Q: The target is Abortive infection protein-like C-terminal domain-containing protein, from Micrococcales: MGNRCVGVLEALSAHVYDPAVHCPPGATVPPVDRTDIRIGAYIDQRLPGKSNEELRGLTKKASALSHKMKHSPKADRTTTGITADAVILLANILRRLEDG

The starting antibody Fv is: VH: DVQLQESGPSLVKPSQTLSLTCSVTGDDITLFGWSWIRKFPGNRLEYMGYVEFDGDTSYNPSLKSRISITRDTSKNQYYLDLNSVTTEDTATYYCANNKLSYWGQGTLVTVSA VL: DIVLTQSPATLSVTPGNSVSLSCRASQSVEDNLHWYQQKSHESPRLLIKFGKYPMSGIPSRFSGSGSGTDFTLSINSVETEDFGMYFCQQKYSSNRTFGGGTKLEIK

Predicted complex (target, then binder):
Amino acid sequence: MGNRCVGVLEALSAHVYDPAVHCPPGATVPPVDRTDIRIGAYIDQRLPGKSNEELRGLTKKASALSHKMKHSPKADRTTTGITADAVILLANILRRLEDG
Amino acid sequence: DVQLQESGPSLVKPSQTLSLTCSVTGDDITLFGWSWIRKFPGNRLEYMGYVEFDGDTSYNPSLKSRISITRDTSKNQYYLDLNSVTTEDTATYYCANNKLSYWGQGTLVTVSA
Amino acid sequence: DIVLTQSPATLSVTPGNSVSLSCRASQSVEDNLHWYQQKSHESPRLLIKFGKYPMSGIPSRFSGSGSGTDFTLSINSVETEDFGMYFCQQKYSSNRTFGGGTKLEIK
Repeated sequence: MGNRCVGVLEALSAHVYDPAVHCPPGATVPPVDRTDIRIGAYIDQRLPGKSNEELRGLTKKASALSHKMKHSPKADRTTTGITADAVILLANILRRLEDG
Repeated sequence: DVQLQESGPSLVKPSQTLSLTCSVTGDDITLFGWSWIRKFPGNRLEYMGYVEFDGDTSYNPSLKSRISITRDTSKNQYYLDLNSVTTEDTATYYCANNKLSYWGQGTLVTVSA
Repeated sequence: DIVLTQSPATLSVTPGNSVSLSCRASQSVEDNLHWYQQKSHESPRLLIKFGKYPMSGIPSRFSGSGSGTDFTLSINSVETEDFGMYFCQQKYSSNRTFGGGTKLEIK
């Protein structure tokens, strides 16, 4: 489950991340496999301010959980299922933001 | 790369339904959402409506329920139906992704008796 | 509805000079305002997204600024290929709207 989520997150990151928008001047562009960093930067740009604090936080935590499973794929069935659900939520959040 | 192509009639009679197809290649239409935009004589653009990745739609209120946007995910196509057309619906019709970064070439539809 | 008012409607310029095009929104659209160019017989082309970020491949003479209600597209040292229509467009509301356009033409 964690390994299957890596390809989805990399594909989503590639659709939404634009270094010209999301990488500060002078900063190093994050590697393509650091989807947590890339998606986080996208979310900071798309969901700014205090009024979006909860949604931004939810999205970043879903991204962090998915990244953690990439590097520690051994987990019980319940945790693996919850992580897959979080990836689906993250994917839908990103798709709604790109459509809006 | 993503490519979009409009197809459908170039001439429609008043009171009929204008039906257009957008064929999308290079991306799966269920990943993100898709729009219809038209350009009137005189260079005015109107955002007609869109369908989201999950099939939900949003329409320009000025089209007063005359508009329907649907899709066929098995053909990777989405559609515009505009009912009860008048000569004021004469325009160039574009399909585009919701980000508006990819556009079809546009198709001129004339509504004339 | 969020009304986008573009001014001037027509802007005549000698190539080499710089211009600014205005787009004003009837209410705040935050940064969800985008600029398009449409040359004769072509489809619109996204130039600037989110008020200030040029799309890949857009010449550096194009820049955007503003947020909220007042936005500006600037073209430094206009070239002959730049003549055509310029539109702003907002995605802040579900009823997405375009401005009326500015025609950039040779003086």

A: Every structure and binding effect discussed here is predicted by computation rather than measured.

Q: With each chain numbered sequentially, heavy chain (HC) Leu31 makes a backbone hydrogen bond to target Arg95, and HC Glu52 forms a salt bridge with target Arg96. Is a variant with HC leucine 31 to tyrosine and glutamate 52 to asparagine worse at binding?

A: No, it is predicted to be better, and becomes the parent sequence. Tyr31 keeps the backbone bond and rests on target Ala11 and Leu12, while Asn52 trades the salt bridge for contact with target Asp99. HC Asp27 and Lys99 gain hydrogen bonds to target His15. Covering nonpolar helix surface may help, but neither swap is tested alone.

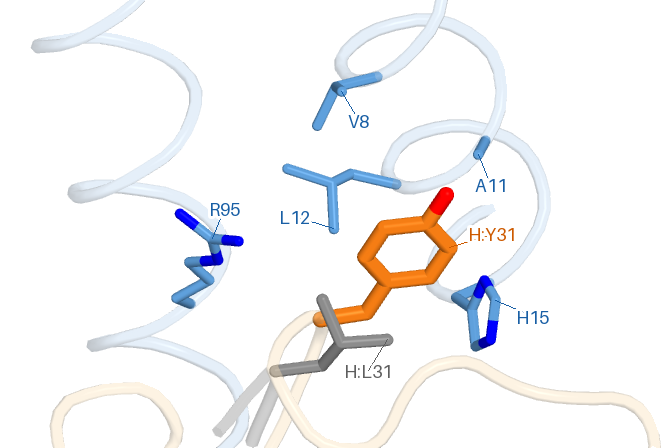
HC leucine 31 to tyrosine near target Ala11, Leu12 and Arg95, with the old side chain gray, the new one orange and target residues blue. Here and below, any dashes link polar atoms that lie close in one sampled model; the text counts only contacts that most of the models share.

Q: Light chain (LC) Tyr53 lies against target Ala20 and Val21. Does LC tyrosine 53 to phenylalanine tend to improve or spoil binding?

A: It seems to do neither in the predictions, so the parent sequence stays. Phe53 still touches target Val21, suggesting the hydroxyl is dispensable.

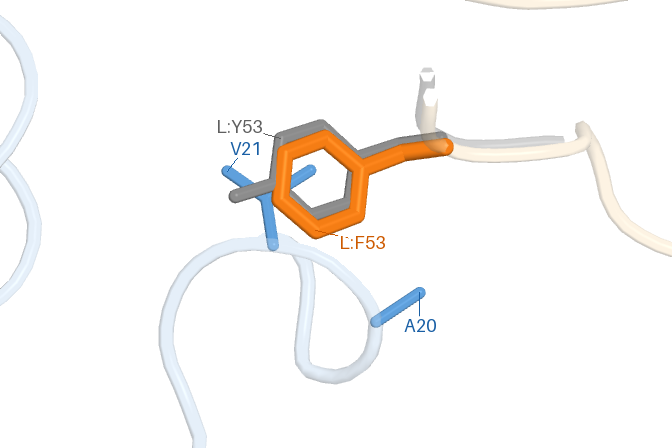
LC tyrosine 53 to phenylalanine, with target Ala20 and Val21.

Q: HC Phe53 contacts target Arg95, Arg96 and Asp99, and its backbone hydrogen-bonds to that aspartate. Is binding diminished with HC phenylalanine 53 to leucine?

A: Yes, predicted binding is greatly diminished, and the swap is dropped. No reliable binding arrangement emerges. A flat ring may suit the target's arginines in a way that branched leucine cannot.

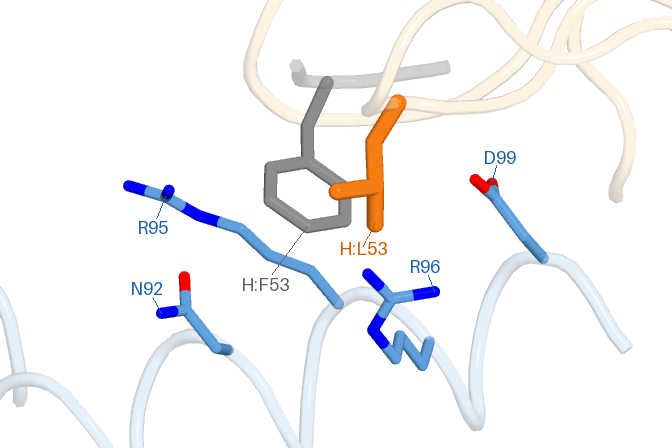
HC phenylalanine 53 to leucine, with target Arg95, Arg96 and Asp99.

Q: HC Thr57, in CDR-H2, has no lasting contact with the target. Does HC threonine 57 to alanine strengthen the antibody's hold?

A: Yes, it strengthens predicted binding and joins the parent sequence. Ala57 makes no lasting contact either, though HC Tyr31 now reaches target Val8. Any benefit is presumably indirect.

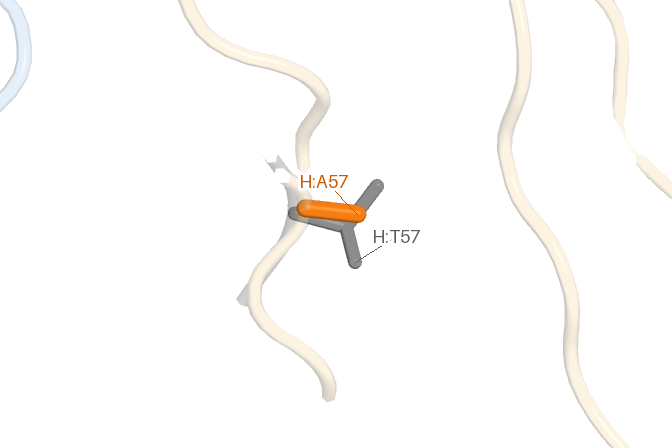
HC threonine 57 to alanine, with no target residue close enough to draw.

Q: HC Tyr31 now covers target Val8, Ala11 and Leu12, and LC Tyr53 meets target Ala20 and Val21. Is binding lower or higher after HC tyrosine 31 to leucine plus LC tyrosine 53 to phenylalanine?

A: Lower, as modelled, so neither is kept. Leu31 retains only the backbone bond, Phe53 touches only target Val21, and HC Tyr50 loses its hydrogen bond to target Asp99. Since the LC swap looked neutral alone, the lost Tyr31 packing is the likelier cause.

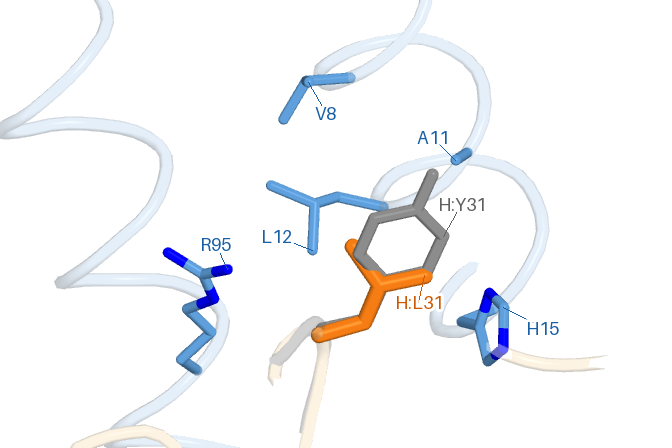
HC tyrosine 31 to leucine, with target Val8, Ala11, Leu12 and Arg95.

Q: Alongside that Tyr31 packing, HC Tyr50 hydrogen-bonds to the backbone of target Asp99. Does HC tyrosine 31 to glycine with tyrosine 50 to phenylalanine weaken binding?

A: Yes, it is predicted to, and the parent sequence stands. Gly31 keeps just its backbone bond, and Phe50, lacking a hydroxyl, only grazes target Asp99. Neighboring HC Asp27, Thr30 and Phe32 also lose contacts. Either swap could be responsible.

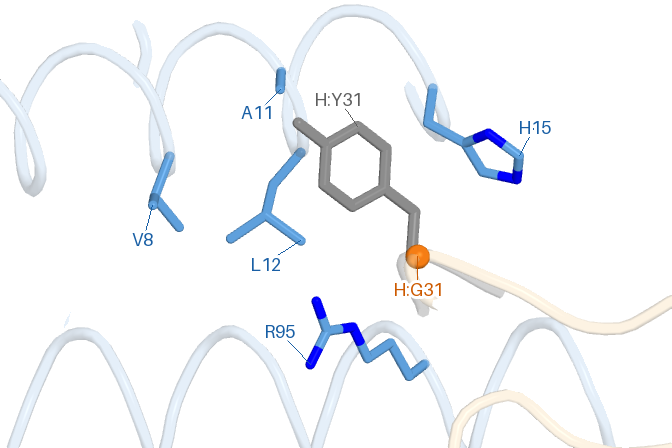
HC tyrosine 31 to glycine, with target Val8, Ala11, Leu12 and Arg95.

Q: Back at LC Tyr53, on target Ala20 and Val21, is the LC tyrosine 53 to histidine variant worse at binding than the parent sequence?

A: Yes, it is computed to be worse and is set aside. His53 keeps both contacts and even hydrogen-bonds to the backbone of target Ala20. A smaller, more polar ring may fit this nonpolar patch less well.

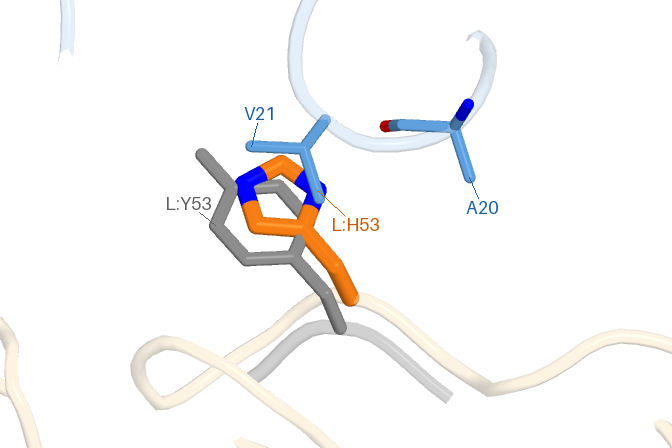
LC tyrosine 53 to histidine, with target Ala20 and Val21.

Q: Given that HC Tyr31 rests on target Val8, Ala11 and Leu12, does HC tyrosine 31 to arginine tend to improve or spoil binding?

A: It tends to spoil predicted binding, so tyrosine stays. Arg31 holds the backbone bond but loses the packing, and a new salt bridge from HC Lys99 to target Glu98 does not compensate. A charged side chain probably covers that nonpolar surface poorly.

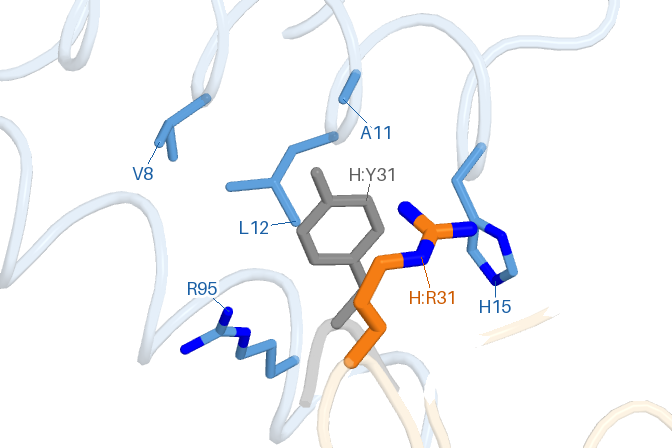
HC tyrosine 31 to arginine, with target Val8, Ala11, Leu12 and Arg95.

Q: Is binding diminished when the ring against target Ala20 and Val21 is replaced, in the LC tyrosine 53 to arginine variant?

A: Yes, severely in the model, and the swap is discarded. Arg53 leaves both residues and merely brushes target Gln45, while LC Lys49 loses its packing on target Asp18. This patch seems to prefer an uncharged ring.

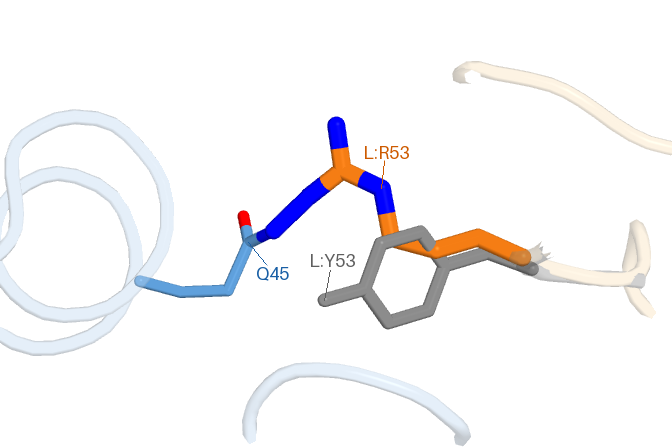
LC tyrosine 53 to arginine near target Gln45, with the parent antibody laid onto the variant's pose.

Q: HC Ser58 makes no consistent target contact. Does HC serine 58 to asparagine strengthen binding?

A: No, predicted binding stays roughly where it was, and serine remains. Some contacts shift elsewhere, but Asn58 also stays clear of the target, which may explain the tolerance.

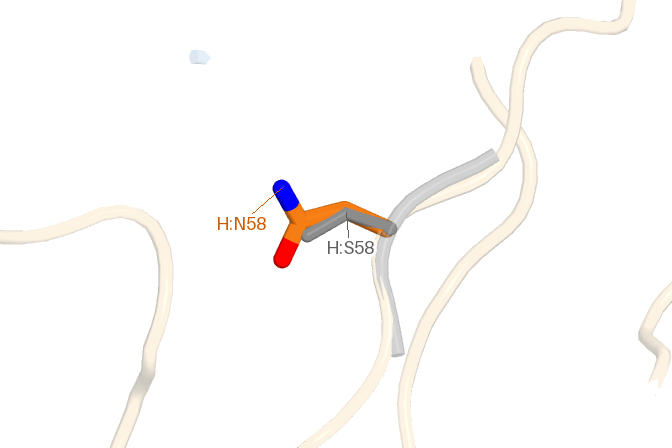
HC serine 58 to asparagine, with no target residue near enough to show.

Q: HC Asn52 sits against target Asp99. Is binding lower or higher after HC asparagine 52 to arginine?

A: Higher, by prediction, and this becomes the parent sequence. Arg52 still touches target Asp99 and adds a hydrogen bond to the backbone of target Gly100, while LC Lys91 gains a salt bridge with target Glu98. Arg52 does approach the like-charged target Arg96, which loses its salt bridge with HC Asp54. A long, positive side chain may suit the target's acidic end enough to outweigh that.

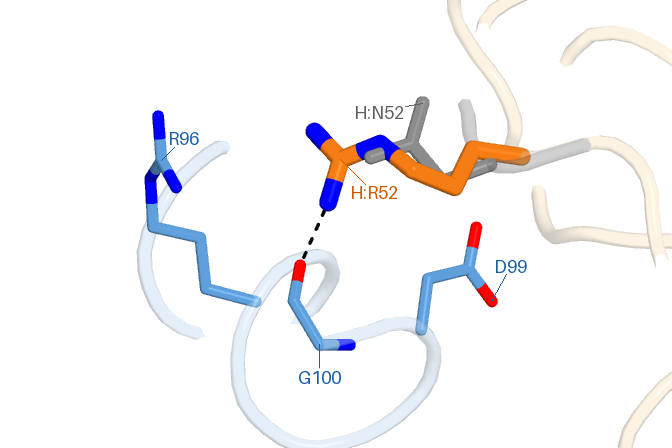
HC asparagine 52 to arginine, with target Arg96, Asp99 and Gly100.

Q: HC Tyr31 now lies on target Ala11, Leu12 and His15. Does HC tyrosine 31 to lysine weaken binding?

A: Yes, drastically in the prediction, so it is not kept. The antibody finds no dependable placement. As with arginine, a flexible, charged side chain appears a poor substitute for the ring.

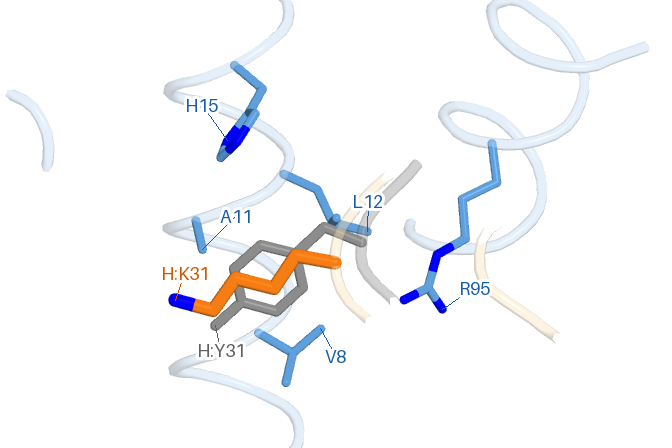
HC tyrosine 31 to lysine, laid onto the parent's pose, with target Ala11, Leu12, His15 and Arg95.

Q: HC Phe32 nestles among target Leu12, His15, Val16, Leu94, Arg95 and Glu98. Is the HC phenylalanine 32 to tyrosine variant worse at binding?

A: Yes, it is predicted to be far worse, and phenylalanine stays. Of those partners, Tyr32 keeps only His15. The largely nonpolar pocket between the target's helices probably cannot accommodate a hydroxyl.

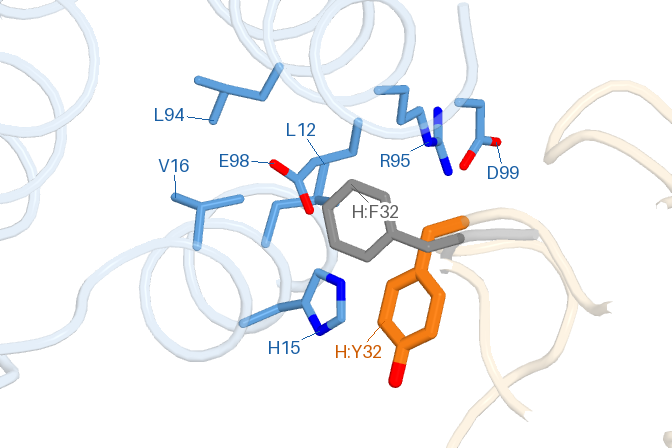
HC phenylalanine 32 to tyrosine, with target Leu12, His15, Val16, Leu94, Arg95 and Glu98.

Q: LC Pro54, in CDR-L2, has no stable target contact. Does LC proline 54 to leucine tend to improve or spoil binding?

A: Apparently neither, as computed, so the parent sequence is unchanged. Leu54 only skims target Ala20, probably too lightly to matter.

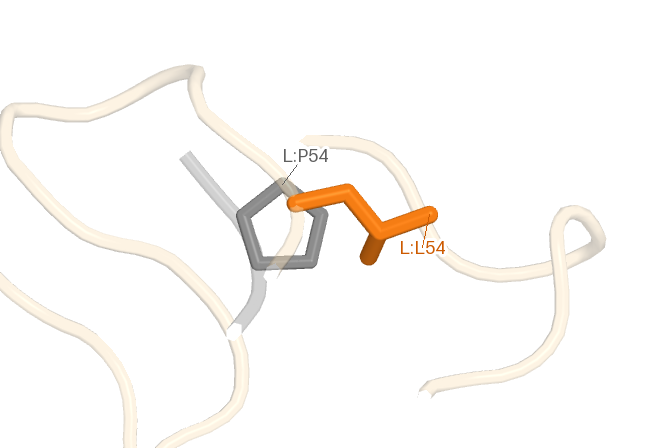
LC proline 54 to leucine, with no target residue close enough to draw.

Q: LC Tyr53 currently rests on target Val21. Is binding diminished with LC tyrosine 53 to proline?

A: Yes, predicted binding is diminished, and tyrosine is retained. Pro53 hardly reaches target Ala20 and Val21, and LC Lys49 loses its salt bridge with target Asp18. Proline is likely too short and may also reshape the loop.

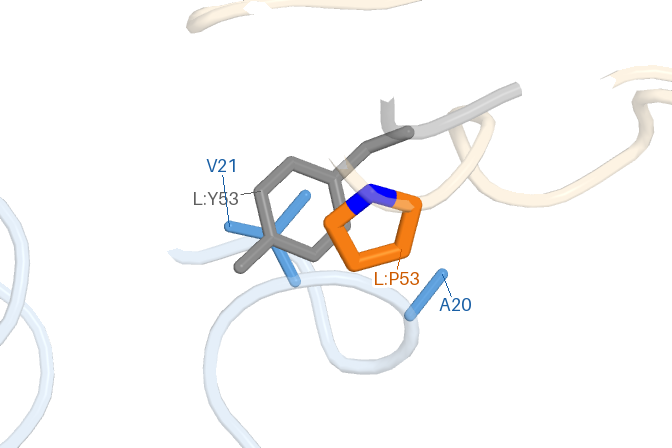
LC tyrosine 53 to proline, with target Ala20 and Val21.

Q: Which design comes out best?

A: The one carrying HC Tyr31, Arg52 and Ala57, predicted to bind far better than the start: VH: DVQLQESGPSLVKPSQTLSLTCSVTGDDITYFGWSWIRKFPGNRLEYMGYVRFDGDASYNPSLKSRISITRDTSKNQYYLDLNSVTTEDTATYYCANNKLSYWGQGTLVTVSA VL: DIVLTQSPATLSVTPGNSVSLSCRASQSVEDNLHWYQQKSHESPRLLIKFGKYPMSGIPSRFSGSGSGTDFTLSINSVETEDFGMYFCQQKYSSNRTFGGGTKLEIK

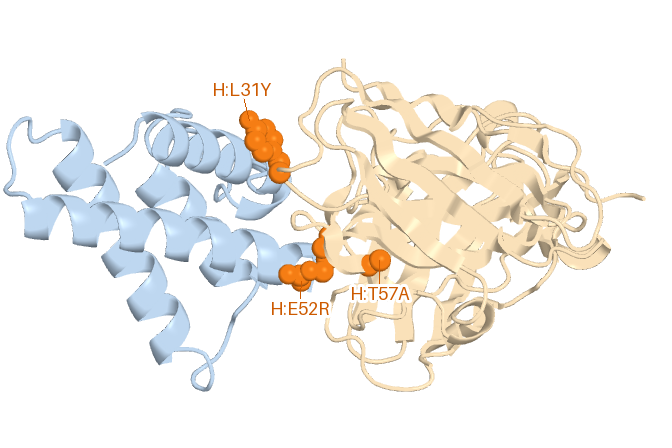
The final complex, with the target pale blue, the antibody pale orange and side chains that differ from the start as orange spheres.

Q: What does this target want from a binder?

A: The predictions favor aromatic rings at the main contacts: HC Tyr31 over target Ala11, Leu12 and His15, HC Phe32 between the helices, HC Phe53 against target Arg95 and Asp99, and tyrosine or phenylalanine at LC 53 on target Val21.

They also favor HC Arg52 by target Asp99 and Gly100, and HC Ala57 for reasons the contacts leave unclear. The best model has salt bridges from LC Lys49 to target Asp18 and LC Lys91 to target Glu98, plus an HC Tyr50 hydrogen bond to target Asp99, though none is tested alone.

The predictions argue against positive charge or loss of the ring at HC 31 and LC 53, histidine at LC 53, a hydroxyl at HC 32 and leucine at HC 53.